User: The target is an acyl dehydratase from Acetobacteraceae, with this sequence: MITPLASFDDLSVGQKFEFGSIRMELDEIVDFARRWDPQPFHIDPDAAAAGPFRGIIASGLHTQAACFSHIIRSGWVAQVSMGGAEQLVRWPAPVRPGDEIAVSARIEALNPSRSKPDRGVVKVLYTGRRLTDGVVVLEILGTHILRR

The starting design is a 94-residue minibinder: GKEKKKLLKEFGKIYVERLEDMEKHPNGLKANHKNPKIRKIRLDVQGEVYIVYPKAIQEIFKAKDEKEIEKIIEKAVKEIDKLLDKALKEAEKQ

The two are predicted to dock like this:
Amino acid sequence: MITPLASFDDLSVGQKFEFGSIRMELDEIVDFARRWDPQPFHIDPDAAAAGPFRGIIASGLHTQAACFSHIIRSGWVAQVSMGGAEQLVRWPAPVRPGDEIAVSARIEALNPSRSKPDRGVVKVLYTGRRLTDGVVVLEILGTHILRR
Amino acid sequence: GKEKKKLLKEFGKIYVERLEDMEKHPNGLKANHKNPKIRKIRLDVQGEVYIVYPKAIQEIFKAKDEKEIEKIIEKAVKEIDKLLDKALKEAEKQ
């Protein structure tokens, strides 16, 4: 497991972190989609089989929430987070029932605040990678405000 | 200062060790567990623990001295252990 961040100043561009993996199964995929992204190819097996994905896939929103919550609950940023400013999200490949997704982060940019010296802005590339074949299923470029 | 930062680092290490410990048991609470009931128990307890942990951190930032910080950490760890023990017992029933 990773070591919680103590300060913005402890980070380096290119630094990498691993958070382990999560699992996504059919009942969870359907439950999420019924509430938050109720497209037929996330819910109805027959509609999904007949559609472009040839079976049920997870909502991208679900994959994003599941992976990001796993990172947060690790405690990685608990001591330093002052808030998130944005997330730019990509879904390069579908997530299917049974997929196991390894979650990692890489520090892309570090910008100390000029106007508020107690903090800095960090850009982090979060990646979700399916364990069975190594395919990237999620990328989040997140912008965080961290305590110095 | 320095003493507060050192104690926060120690607290973070304890937090991570507790998360690791809950996964290592025979009925371990893994985020990738095949049994959906186990994944739900893990998700629920992590939510409860992640109320205790950040709240304790906020209290530490307001604390007057090292004695108060150590007391806050001890209380938080005791609460976390209680939550994890309860979750692991629930997992044994699955």

How does it sit on the target?

Advisor: All structures and binding effects described here are computed predictions, not experimental results. The binder engages through two helices and a loop. On its first helix, Leu8 meets target Gln79, Tyr15 hydrogen bonds to the backbone of target Arg73, and Val16 rests against target Met1 and Pro4. Its loop residues Ala31 and Asn32 lie along target Ile22 and Arg23. On its second helix, Arg39 pairs with target Glu28, while Gln46, Tyr50, Tyr53 and Ile57 cover target Ile72, Arg73, Ala78 and Gln79.

User: What happens on changing binder proline 54 to valine?

Advisor: This candidate outperforms the start in silico and becomes the best design so far. Pro54, in the second helix, has no lasting target contact, while valine brushes target Ala78. Binder Tyr50 loses its hydrogen bond to the backbone of target Ile72. With so little new contact, the benefit may come from removing a proline, which disrupts a helix's backbone hydrogen bonding.

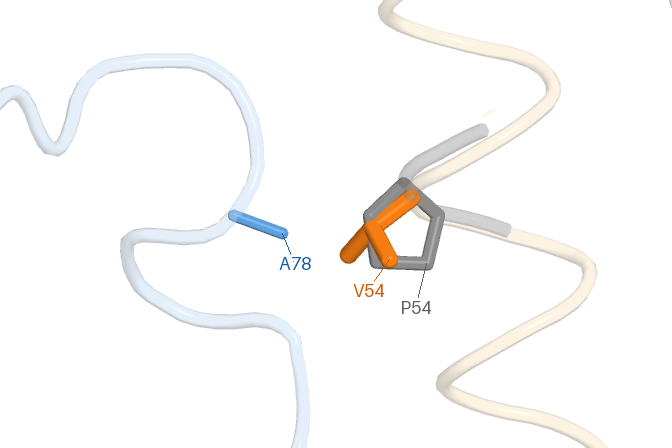
Proline 54 to valine near target Ala78, with the old side chain gray, the new one orange and target residues blue. Only one of the repeated predictions is pictured each time, with dashes for its possible hydrogen bonds; the description keeps to bonds found in a majority of the models.

User: What about glutamine 46 to arginine?

Advisor: The change is predicted to destabilize the complex and is dropped. In the second helix, Gln46 lies against target Arg73 and hydrogen bonds to its backbone. Arginine keeps the bond but loses the packing, and the first helix loses contacts with target Ala6 and Ser74. A long, positive side chain may fit poorly beside another arginine.

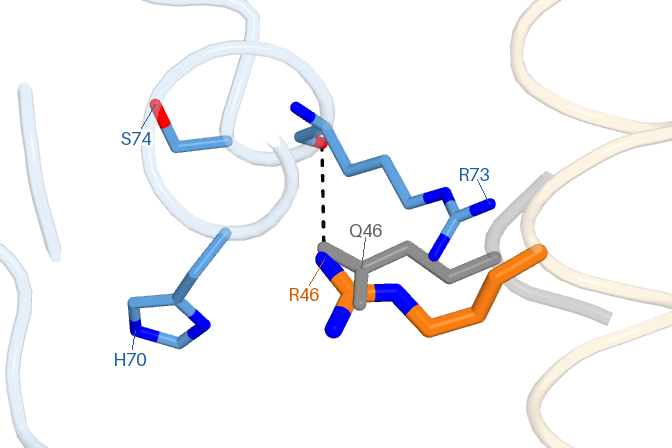
Glutamine 46 to arginine, with target His70, Arg73 and Ser74.

User: And glutamine 58 to asparagine?

Advisor: Predicted binding is about the same, so Gln58 stays. Neither amide makes a stable target contact from this second-helix position, and the contacts that shift elsewhere bring no net benefit.

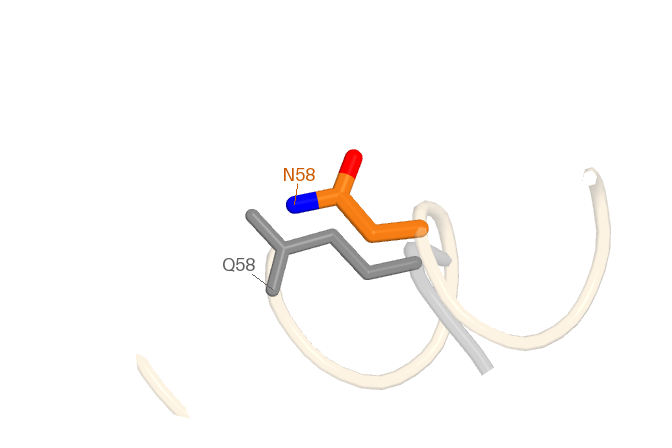
Glutamine 58 to asparagine, with no target residue near enough to show.

User: How does glutamine 46 to isoleucine fare?

Advisor: It underperforms the best design so far by a wide margin in silico. Isoleucine still touches target Arg73 but cannot make the side-chain hydrogen bond, and the first helix loses contact with target Ser74 and Gly75. As with arginine, the replacement may be awkward to accommodate, unsettling the neighboring helix.

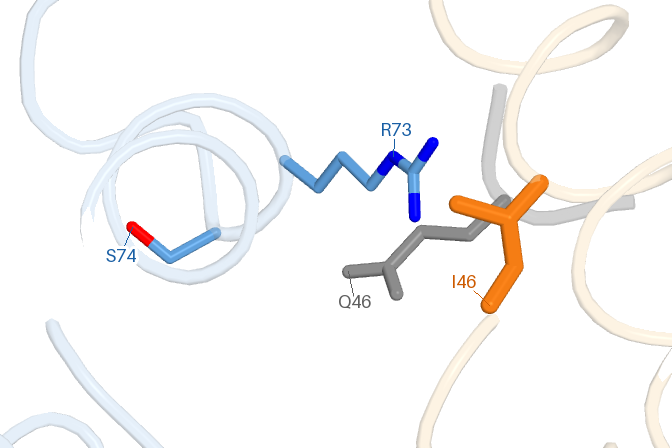
Glutamine 46 to isoleucine, beside target Arg73 and Ser74.

User: What does alanine 31 to tryptophan do?

Advisor: This candidate is far less likely to bind, by the model, so Ala31 remains. The loop alanine nestles against target Ile22 and shares a backbone hydrogen bond with target Arg23. With tryptophan, the binder cannot be placed reliably, so its contacts are unknown. The large ring plausibly prevents such a close approach.

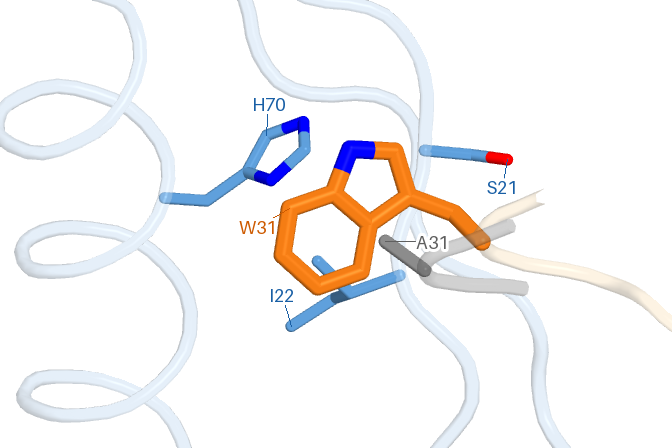
Alanine 31 to tryptophan, with target Ser21, Ile22 and His70.

User: And leucine 43 to glutamine?

Advisor: The two perform about equally in silico, and the change is not adopted. Leu43, in the second helix, leans on target Arg73 and hydrogen bonds to it through the binder's backbone. Glutamine retains only the bond, suggesting that leucine's nonpolar contact contributes little.

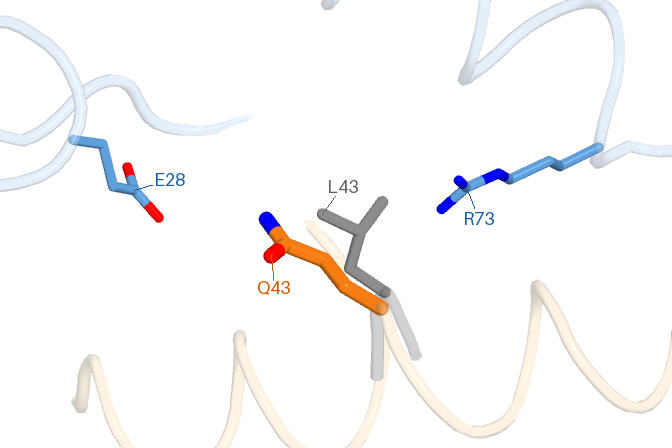
Leucine 43 to glutamine, near target Glu28 and Arg73.

User: What about leucine 43 to lysine?

Advisor: Lysine is predicted to stabilize the complex and joins Val54 in the best design so far. It gives up leucine's contacts with target Arg73 to lie against target Glu28 and form a salt bridge. Binder Arg39 gains a salt bridge with target Glu25, and binder Lys5 a hydrogen bond to the backbone of target Arg148, although some packing against target Ile22 and Ser74 disappears. Since neutral glutamine brings no gain, positive charge near these glutamates probably matters.

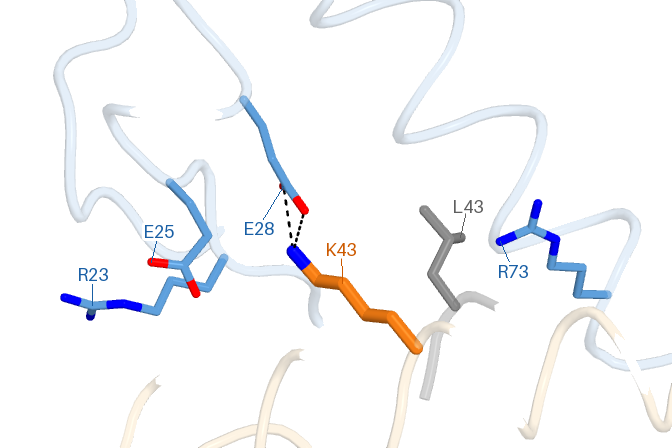
Leucine 43 to lysine, with target Arg23, Glu25, Glu28 and Arg73.

User: What comes of glycine 12 to leucine?

Advisor: The model makes this candidate much less likely to bind, and it is set aside. Gly12, in the first helix, only grazes target Pro4 and Gln79. Leucine contacts both more fully, but binder Lys5, Tyr15 and Ile57 each lose a contact. The added bulk may wedge the surfaces apart.

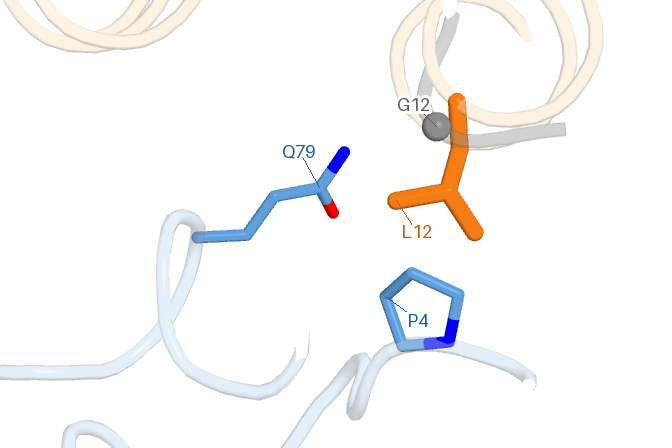
Glycine 12 to leucine, beside target Pro4 and Gln79.

User: And tyrosine 50 to methionine?

Advisor: It is predicted to destabilize the complex greatly, so tyrosine stays. Tyr50 rests on target Ile72 and Arg73, whereas methionine keeps Ile72 and trades Arg73 for target Gly75 and Ala78. Binder Tyr15 also loses its contact with Gly75. A flexible chain seems a poor substitute for a broad aromatic ring here.

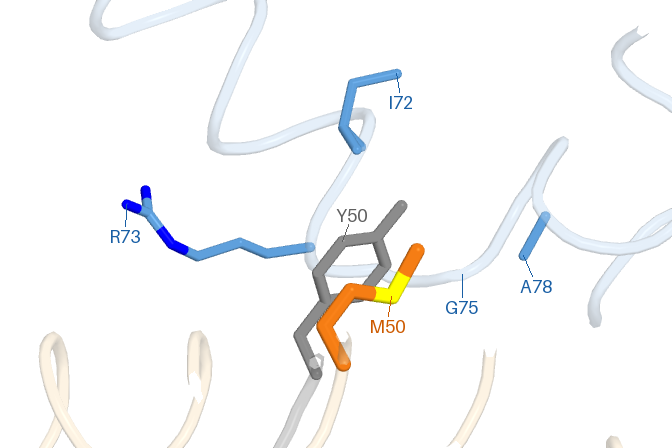
Tyrosine 50 to methionine, with target Ile72, Arg73, Gly75 and Ala78.

User: How does leucine 8 to lysine compare?

Advisor: It is about as likely to bind, by the model, and Leu8 is retained. Lysine loses the packing against target Gln79 but preserves the hydrogen bond to it, which uses the binder's backbone. That may explain the tolerance.

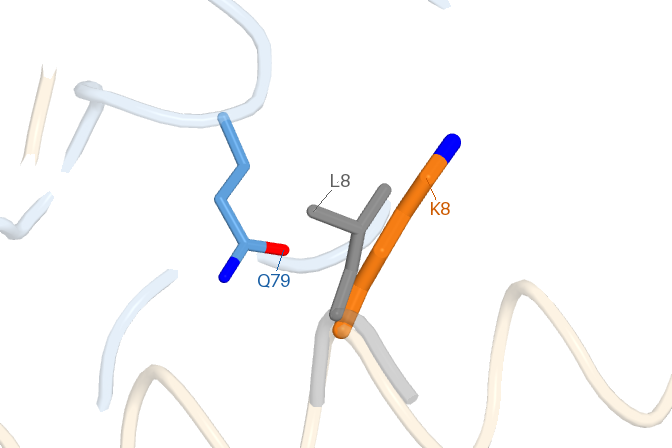
Leucine 8 to lysine, next to target Gln79.

User: What about tyrosine 50 to threonine?

Advisor: This candidate heavily underperforms in silico and is discarded. Threonine touches target Arg73 but no longer reaches Ile72, and binder Lys5 loses its hydrogen bond. Methionine and threonine each keep only part of tyrosine's footprint, which suggests that spanning both target residues matters.

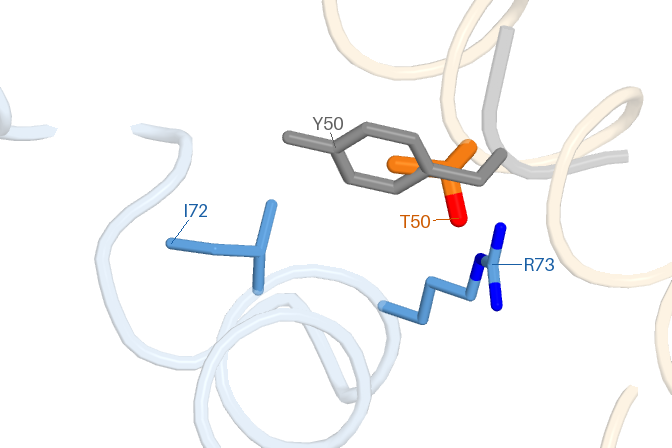
Tyrosine 50 to threonine, with target Ile72 and Arg73.

User: And glycine 12 to tyrosine?

Advisor: A large destabilization is predicted, so Gly12 stays. Where glycine makes only glancing contact, tyrosine presses against target Met1, Ile2 and Pro4 and hydrogen bonds to the backbones of target Ile2 and Ser74. However, the binder shifts, and its Lys5, Leu8 and Tyr15 lose contacts. Together with leucine, this suggests too little room for a bulky side chain, whatever new contacts it offers.

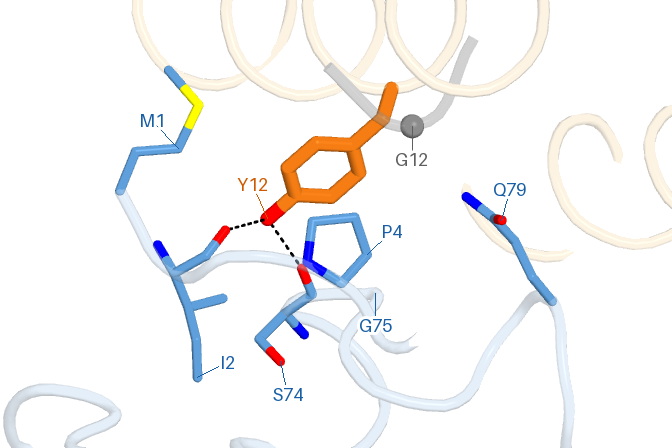
Glycine 12 to tyrosine, with target Met1, Ile2, Pro4, Ser74, Gly75 and Gln79.

User: What does valine 16 to methionine do?

Advisor: Predicted stability is essentially unchanged, and valine is kept. Val16 touches target Met1 and Pro4, while methionine touches only Met1, so this particular contact with Pro4 appears dispensable.

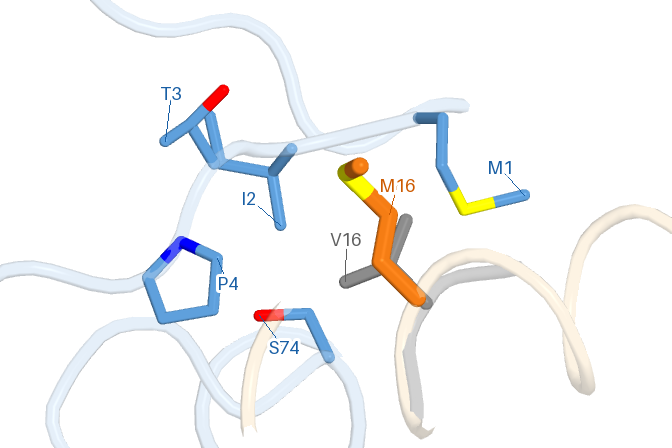
Valine 16 to methionine, near target Met1, Ile2, Thr3, Pro4 and Ser74.

User: And leucine 19 to phenylalanine?

Advisor: It roughly matches the best design so far in silico and is not carried forward. Leu19, in the first helix, only skims target Arg73, and phenylalanine finds no persistent contact. Binder Lys5 loses its hydrogen bond here too, so that bond alone is unlikely to explain the large setbacks elsewhere.

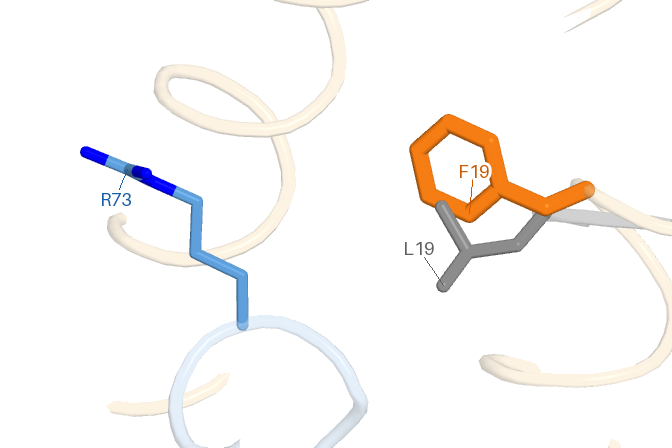
Leucine 19 to phenylalanine, near target Arg73.

User: What about glutamine 46 to glycine?

Advisor: This candidate is more likely to bind, by the model, and the change is kept. In the design carrying Lys43, Gln46 has only faint contact with target Arg73, as does glycine. Nearby, however, binder Lys43 gains a backbone hydrogen bond to Arg73. Removing the side chain may let the helix settle closer, which would also fit the poorer results with arginine and isoleucine.

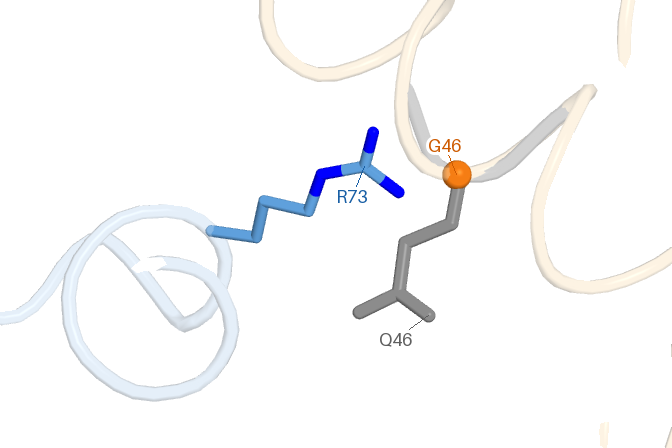
Glutamine 46 to glycine, beside target Arg73.

User: Which design is best overall?

Advisor: The one combining proline 54 to valine, leucine 43 to lysine and glutamine 46 to glycine. It far outperforms the start in silico, and its interface is predicted with confidence. Its sequence is: GKEKKKLLKEFGKIYVERLEDMEKHPNGLKANHKNPKIRKIRKDVGGEVYIVYVKAIQEIFKAKDEKEIEKIIEKAVKEIDKLLDKALKEAEKQ

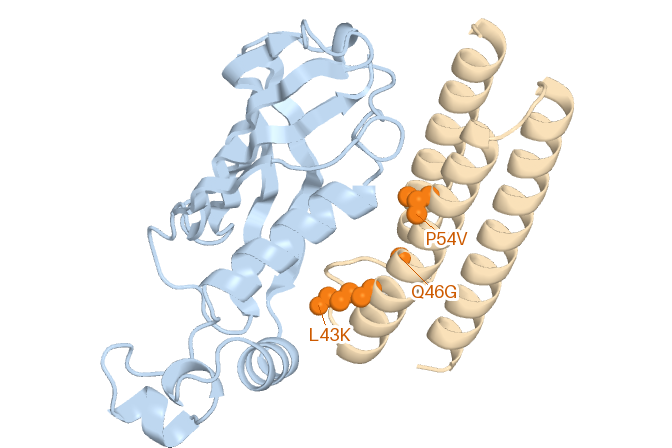
The final complex, with the target pale blue, the binder pale orange and side chains that differ from the start as orange spheres.

User: What does this target want from a binder?

Advisor: On the binder's second helix, the predictions favor positive side chains at 39 and 43, facing target Glu25 and Glu28, and tyrosine at 50, spanning target Ile72 and Arg73. They prefer glycine at 46 and valine over proline at 54. Binder Tyr53 and Ile57 cover target Ala78 and Gln79, and binder Phe61 meets target Arg147, though these three positions, like 39, are never varied.

On the first helix, the favored design keeps glycine at 12, with Leu8 hydrogen bonded to target Gln79 and the unvaried Tyr15 to target Arg73. Binder positions 8, 16, 19 and 58 tolerate the replacements tried, without gain. The predictions argue against bulky replacements at 12, 31 or 46, and against exchanging the ring at 50 for a flexible or short side chain.